The target is 7-cyano-7-deazaguanine reductase from Gammaproteobacteria: MNRKYLGKNVNNSKKKDIFLILDPIIRKKEQAKYTNLQESKYGIDIWNAYEFSYLDKQKSPRLAILEIIIPSKSAITIESKSMKIYLNSFFNKDFLNTSEVIKTIKNDLSNICKISVKVRIKKTFAKKPSSISLIDNNNRITKPNKVYKFEAFRSLCPVTNQPDWAVIYIRSSGTMNIAWLTKYFLSFRNTGEFHELCIDKIFSKIVNEYKPDKFCVYGRFLRRGGIDINPMRANANEYMFLNFREDAQ

The starting design is a 92-residue minibinder: SKREKAKKLAEKLIKILKRLAKRGNKDIEKVAKKVQEYANDPPVDLAEVMSFYVKRLEAILDKDKNPKHAKENKKALKESKKLLKKVKKLAQ

Predicted complex (target, then binder):
Amino acid sequence: MNRKYLGKNVNNSKKKDIFLILDPIIRKKEQAKYTNLQESKYGIDIWNAYEFSYLDKQKSPRLAILEIIIPSKSAITIESKSMKIYLNSFFNKDFLNTSEVIKTIKNDLSNICKISVKVRIKKTFAKKPSSISLIDNNNRITKPNKVYKFEAFRSLCPVTNQPDWAVIYIRSSGTMNIAWLTKYFLSFRNTGEFHELCIDKIFSKIVNEYKPDKFCVYGRFLRRGGIDINPMRANANEYMFLNFREDAQ
Amino acid sequence: SKREKAKKLAEKLIKILKRLAKRGNKDIEKVAKKVQEYANDPPVDLAEVMSFYVKRLEAILDKDKNPKHAKENKKALKESKKLLKKVKKLAQ
């Protein structure tokens, strides 16, 4: 049975609707609030949407995890509540196949963000890396090239003022003072900031303080409204992490 | 400077938006406020910002079926797209 697929026919009448539904966050405007913010050479924001649903060509419902990767160099990123509204709108839309769903979302988000956005349906998460907790760590300094985590990171949503919880992962080619890192991460507990900007600030602060040859910081934020946002910033591509899932995400 | 020229073009867009907002359309009023906010303290990416809001304006106007607005809507959108082209040219 052949049927008219929304992705193809909607492009002419519905592509303007994404500009009504999706709300922009202008990265440079937000970054300009802070002095000496050093940009990373490599950076992405990984979104996982756990409640993504659409109808296949037989009108059978599909429920899937959607992975969206937005480069940190984009001029525009998307406000998370508007992203949820946009993704939820697919629940009764018919698509010929998974490729057409992915292509529709990729084109819409790339058009908003003015950069190529990666989109796929996620079947499994990567294996969580071995890591050493900074909390209750009696050592004075970190070991080079080891993965450390701070599992009690807290900030506030700048829009709702509700707490945002995360596990922060770091990896450096150099050494860092563990007490300094712990004190620094604790300083965010009452700070209102977007997830992406929290990680921008952490990257910049640590790079400026320690000047490591290779460094990566990765925030695994707990989901809100069925979506989590996981910003990653690095000065070395080989130090970047995979899209693994924390227990509480 | 390129930033001052881009700011002046954004201010011209704001004039168009404010004229349309006099109808009481809250969505156009919000667009005008956002463009004003960016014009007051322009980001490096002002062209991308203006591109987004011109497209939002187009989507709002496409849903406006009042025949008394049709001619002005068409003219305003054409002028807004012309301003956007000029801002993009400044940004290369």
């Amino acid at each position: 049975m052949n049927r008219k697929y929304l992705g193809k026919n909607v492009n002419n009448s519905k592509k303007k609707d994404i500009f009504l539904i999706l709300d922009p966050i202008i990265r440079k405007k937000e970054q300009a609030k802070y002095t000496n913010l050093q940009e990373s050479k490599y950076g992405i924001d990984i979104w996982n949407a756990y409640e993504f649903s659409y109808l296949d060509k037989q009108k059978s419902p599909r429920l899937a995890i959607l992975e969206i990767i937005i480069p940190s160099k984009s001029a525009i990123t998307i406000e998370s509540k508007s992203m949820k509204i946009y993704l939820n709108s697919f629940f009764n839309k018919d698509f010929l196949n998974t490729s057409e769903v992915i292509k529709t979302i990729k084109n819409d988000l790339s058009n908003i963000c003015k950069i190529s956005v990666k989109v796929r349906i996620k079947k499994t998460f990567a294996k969580k890396p071995s890591s050493i907790s900074l909390i209750d760590n009696n050592n004075r300094i970190t070991k080079p090239n080891k993965v450390y985590k701070f599992e009690a990171f807290r900030s506030l949503c700048p829009v709702t003022n509700q707490p945002d919880w995360a596990v922060i992962y770091i990896r450096s080619s150099g050494t860092m003072n563990i007490a300094w890192l712990t004190k620094y991460f604790l300083s965010f507990r009452n700070t209102g900031e977007f997830h992406e900007l929290c990680i921008d600030k952490i990257f910049s602060k640590i790079v400026n303080e320690y000047k490591p040859d290779k460094f990566c910081v990765y925030g695994r934020f707990l989901r809100r409204g069925g979506i989590d946002i996981n910003p990653m910033r690095a000065n070395a591509n080989e130090y970047m992490f995979l899209n693994f899932r924390e227990d509480a995400q | 400077s390129k930033r001052e020229k881009a700011k002046k073009l954004a201010e011209k867009l704001i004039k168009i938006l404010k004229r349309l907002a006099k109808r009481g359309n809250k969505d156009i009023e919000k667009v005008a406020k956002k463009v004003q906010e960016y014009a007051n303290d322009p980001p490096v990416d002002l062209a991308e910002v203006m591109s987004f809001y011109v497209k939002r304006l187009e989507a709002i106007l496409d849903k406006d079926k009042n025949p008394k607005h049709a001619k002005e809507n068409k003219k305003a959108l054409k002028e807004s797209k012309k301003l956007l082209k000029k801002v993009k040219k400044l940004a290369q």

The site on the target combines a nonpolar patch (Phe19, Leu20, Pro24, Ile26 and Ile112) with charged residues, including Lys16, Asp17, Asp23, Lys28, Lys29 and Lys114. The binder meets it mainly through its third helix. All structures and binding outcomes here are computed predictions, and none comes from an assay. Each round makes one swap in the current lead, which at first is the starting design.

Q: The binder's Ala59, in the third helix, rests against the target's Lys16 and Leu20. What's the binding outcome of tryptophan in its place?

A: A large predicted reduction. The variant has no reliable modelled pose on the target. Alanine's methyl group probably occupies a space too tight for a bulky indole ring, and Ala59 stays.

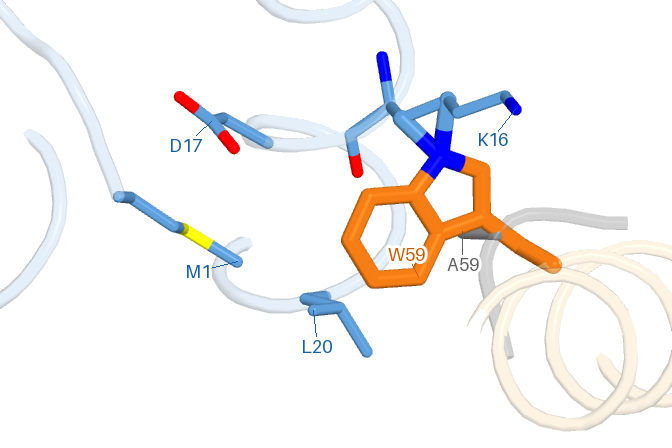
Tryptophan (orange) in place of the binder's Ala59 (gray), with the target's Lys16, Asp17 and Leu20 in blue. Only one of the repeated predictions is pictured each time, with dashes for its possible hydrogen bonds; the discussion ignores those that don't recur across predictions.

Q: On the same helix, Phe52 nestles among the target's Phe19, Pro24 and Ile112. Is glycine in place of Phe52 something I'd regret ordering?

A: Probably; predicted binding gets much worse, and no convincing complex emerges. Glycine has no side chain, so the swap likely leaves the nonpolar patch uncovered, and its flexibility may also loosen the helix.

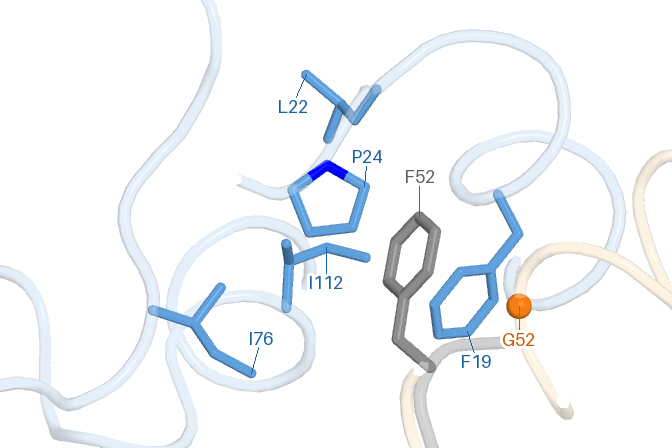
Glycine in place of Phe52, shown with the target's Phe19, Pro24 and Ile112.

Q: Asp45, early in the binder's third helix, touches the target's Ala75. Does proline in place of Asp45 improve binding, or is it a liability?

A: Neither; it's predicted to be neutral, and the swap is not kept. Proline lies against the target's Ile26 and Lys28 instead of Ala75. It often disrupts helices but is tolerated near their beginnings, which may be why it costs nothing evident here.

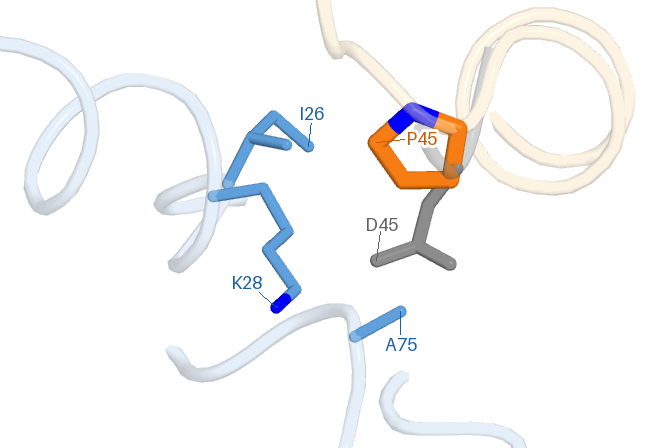
Proline in place of Asp45, with the target's Ile26, Lys28 and Ala75.

Q: What happens to binding with isoleucine in place of Phe52, the binder's contact with the target's Phe19, Pro24 and Ile112?

A: It falls sharply in the prediction, and the binder cannot be placed with any certainty. Nonpolar character alone seems insufficient. Isoleucine is shorter and branches close to the backbone, so it probably cannot fill the space that a flat ring does.

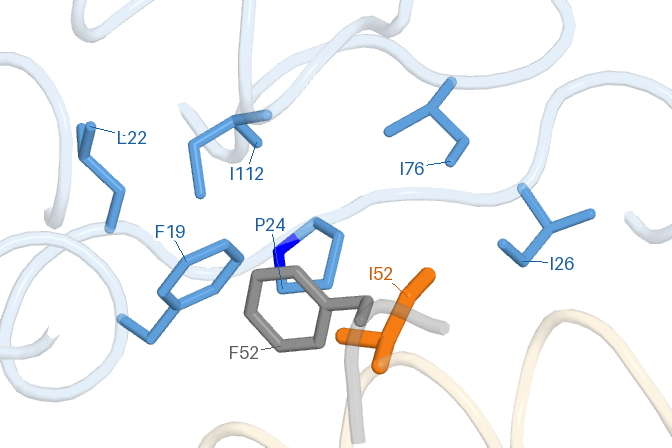
Isoleucine in place of Phe52, with target residues including Phe19, Pro24, Ile26 and Ile112.

Q: Would I regret ordering methionine in place of Phe52, putting a flexible chain where the ring meets that same patch?

A: Probably; binding is expected to get far worse. Methionine keeps the contact with the target's Pro24 but loses Phe19 and Ile112, and the binder shifts. Its Tyr38 leaves the target's Lys29 and hydrogen-bonds to the backbone of Ile26. The binder's Asp45 and Glu48 come away from the target's Ala75, while Glu48 gains a salt bridge to Lys114 and the binder's Arg56 presses against Asp23. These gains apparently cannot make up for the ring, so Phe52 stays.

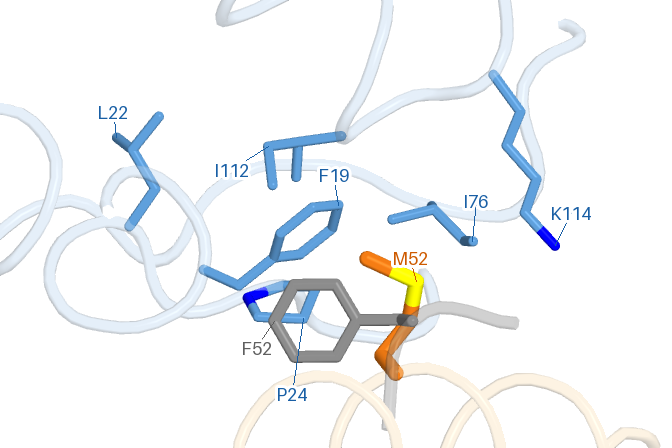
Methionine in place of Phe52, with the target's Phe19, Pro24, Ile112 and Lys114.

Q: The binder's next residue, Tyr53, only grazes the target's Pro24. Does valine in place of Tyr53 help binding, or is it a liability?

A: It's a serious predicted liability, leaving no dependable pose. So light a contact does not explain the loss. Tyrosine may support the binder's own fold, or valine may suit this helix poorly.

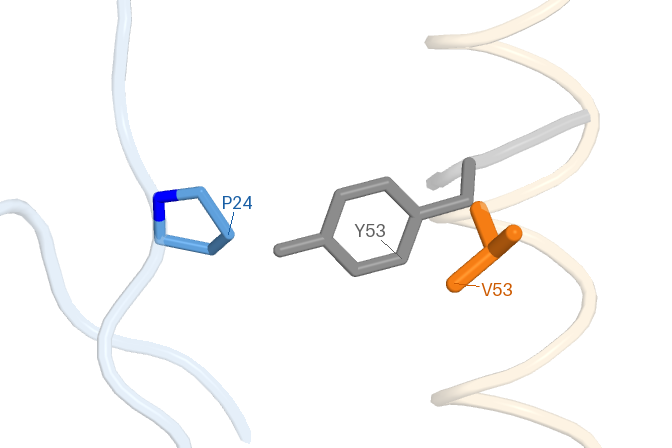
Valine in place of Tyr53, with the target's Pro24.

Q: The current lead is still the starting design, with Asp45 against the target's Ala75. What's the binding outcome of isoleucine in place of Asp45?

A: A predicted improvement, and this variant becomes the current lead. Ile45 lies against the target's Lys28 and Lys29. Elsewhere, the binder's Asp41 settles against Lys29, its Glu48 forms a salt bridge with the target's Lys114, and its Lys55 no longer sits near that like charge. Lysine has a long hydrocarbon stem beneath its charged tip, which plausibly gives isoleucine a nonpolar surface to cover. The better arrangement of charges may contribute too.

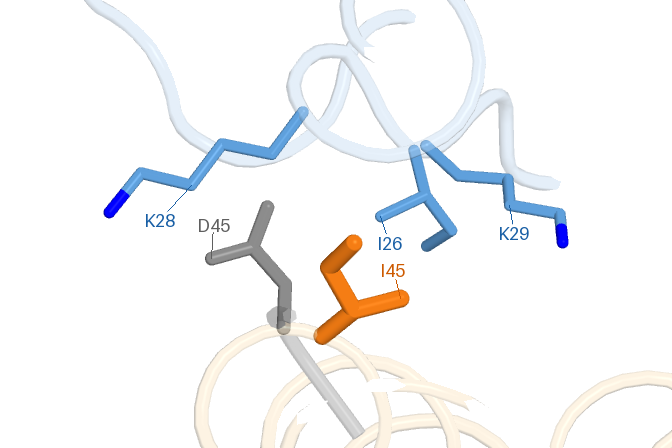
Isoleucine in place of Asp45, with the old binder laid onto the new pose and the target's Ile26, Lys28 and Lys29 shown.

Q: A turn further along the helix, Val49 leans on the target's Ile26. Is alanine in place of Val49 something I'd regret ordering?

A: No, it improves predicted binding, so the current lead now carries both Ile45 and Ala49. Alanine only brushes Ile26, and the contacts do not account for the gain. It favors a helix more than valine does, and its smaller size may let neighboring side chains settle more comfortably.

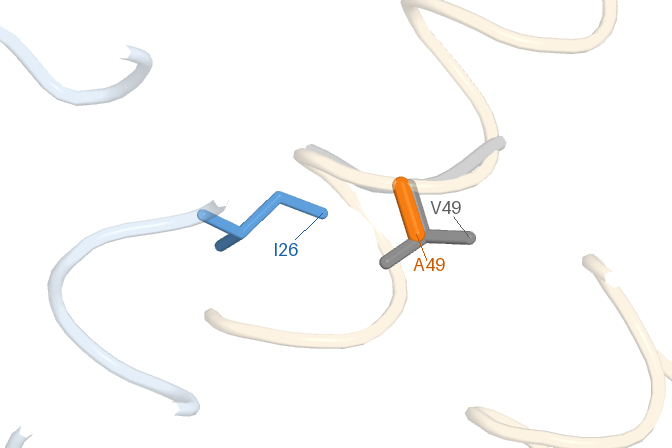
Alanine in place of Val49, with the target's Ile26.

Q: Glu58, in the third helix, lies along the target's Lys16 and forms a salt bridge with it. Does glutamine in place of Glu58 improve binding, or is it a liability?

A: Neither; computed binding is about the same, and the current lead stands. Glutamine makes no lasting contact with the target. The binder's Asp62 also loses its salt bridge to Lys16, while its Glu48 picks up the target's Ile26. Salt bridges exposed to water often contribute little overall, which may be the case here.

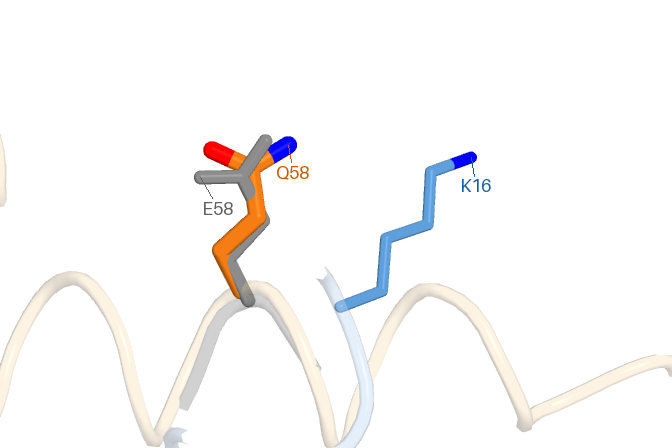
Glutamine in place of Glu58, with the target's Lys16.

Q: What's the outcome of alanine in place of Glu58, which removes both the charge and most of the side chain that meets the target's Lys16?

A: No meaningful shift in predicted binding, so Glu58 stays. Alanine hardly reaches Lys16, and the binder's Glu48 again gains contact with the target's Ile26. Together with the glutamine result, this suggests that neither charge nor length is essential at position 58.

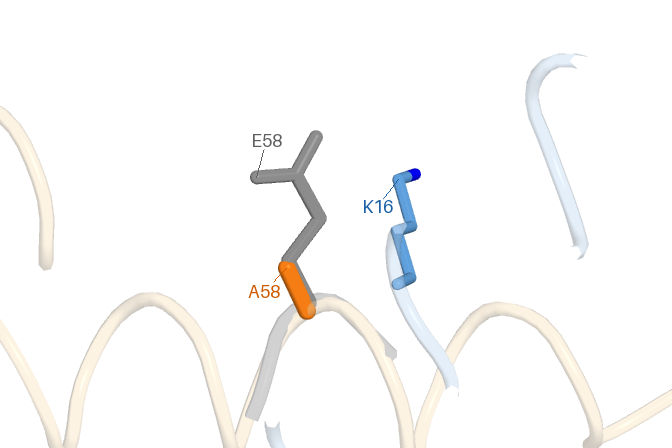
Alanine in place of Glu58, with the target's Lys16.

Q: Lys55, midway along the helix, rests on the target's Phe19. Would I regret ordering methionine in place of Lys55?

A: Not really; modelled binding is essentially unchanged, though the swap is not carried forward. Methionine still meets Phe19. The binder's Glu48 and Ala49 gain contact with the target's Ile26 and its Ser51 hydrogen-bonds to Lys114, while its Asp62 fits less closely against Lys16. Either a lysine stem or a methionine chain seems adequate for covering the Phe19 ring.

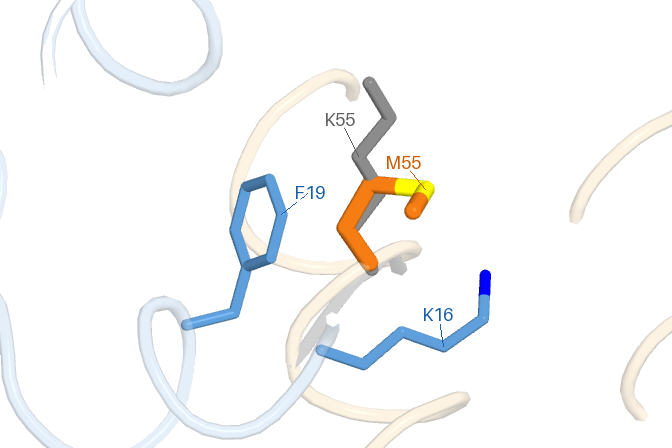
Methionine in place of Lys55, with the target's Lys16 and Phe19.

Q: The binder's Ile45 sits against the target's Lys28 and Lys29. Does lysine in place of Ile45 improve binding, or is it a liability?

A: It's a major liability in the prediction, and Ile45 stays. The new lysine still reaches Lys28 and Lys29 and also touches the target's Ile26, though the binder's Asp41 loses its close fit against Lys29. The likely cause is repulsion from placing a positive charge beside the target's lysines.

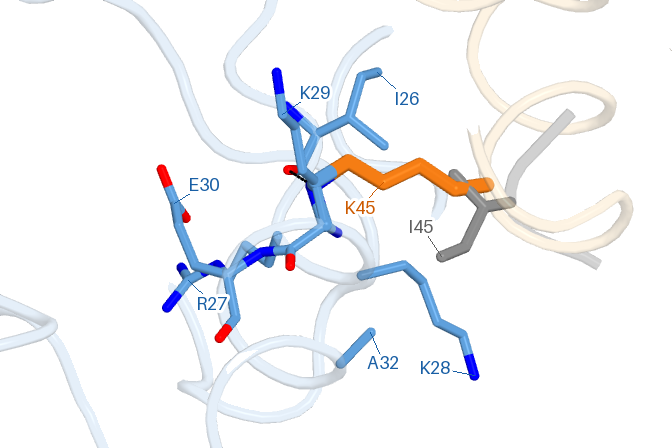
Lysine in place of Ile45, with target residues including Ile26, Lys28 and Lys29.

Q: Late in the helix, Lys63 forms a salt bridge with the target's Asp17 and touches Leu20. What's the binding outcome of arginine in place of Lys63?

A: No meaningful predicted shift, and the current lead is unchanged. Arginine keeps the same partners, and the binder's Glu48 gains contact with the target's Ile26. Both side chains offer a positive charge on a long stem, which probably makes them interchangeable here.

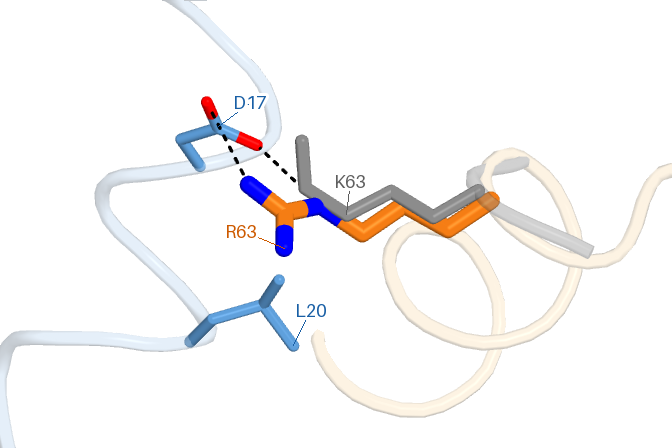
Arginine in place of Lys63, with the target's Asp17 and Leu20.

Q: The binder's Ile60, on the same helix, also sits against the target's Leu20. Is valine in place of Ile60 an order I'd regret?

A: Not really; expected binding stays about the same, and Ile60 is retained. The shorter valine only skims Leu20, which suggests that this particular contact adds little.

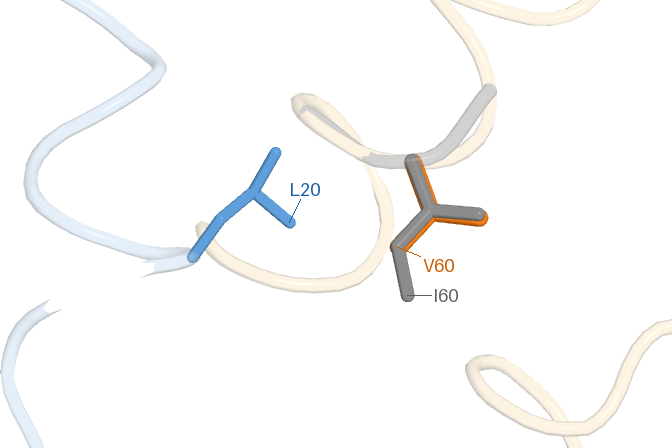
Valine in place of Ile60, with the target's Leu20.

The best design overall has isoleucine in place of Asp45 and alanine in place of Val49, and is predicted to bind far better than the start, with a confidently modelled interface: SKREKAKKLAEKLIKILKRLAKRGNKDIEKVAKKVQEYANDPPVILAEAMSFYVKRLEAILDKDKNPKHAKENKKALKESKKLLKKVKKLAQ

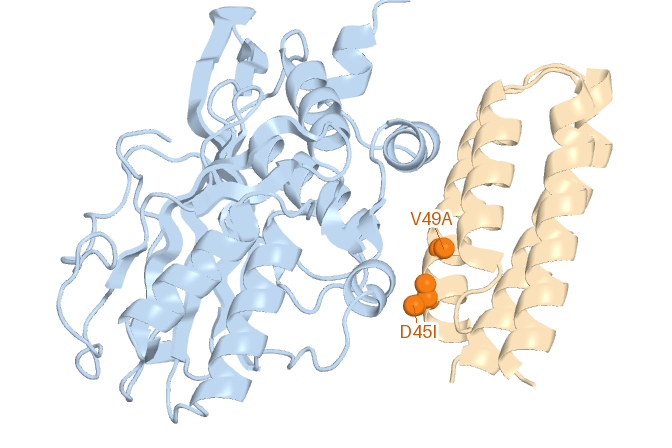
The whole final complex, with the target in pale blue, the binder in pale orange, and the binder's Ile45 and Ala49 as orange spheres.

The predictions favor a binder helix that sets phenylalanine at position 52 against the target's Phe19, Pro24 and Ile112, with tyrosine beside it at 53. They favor isoleucine at 45 along the target's Lys28 and Lys29, and small alanines at 49 and 59. The modelled interface also includes the binder's Arg56, which hydrogen-bonds to the target backbone at Phe19 and Leu22 and pairs with Asp23. The binder's Tyr38 and Asp41 meet the target's Lys29, and its Glu48 pairs with Lys114. No swap tests positions 38, 41, 48 or 56.

There is more freedom at binder positions 55 (lysine or methionine), 58 (glutamate, glutamine or alanine), 60 (isoleucine or valine) and 63 (lysine or arginine). The predictions argue against a positive charge at 45, a bulky ring at 59, valine at 53, and giving up the aromatic ring at 52, even for a nonpolar side chain such as isoleucine or methionine.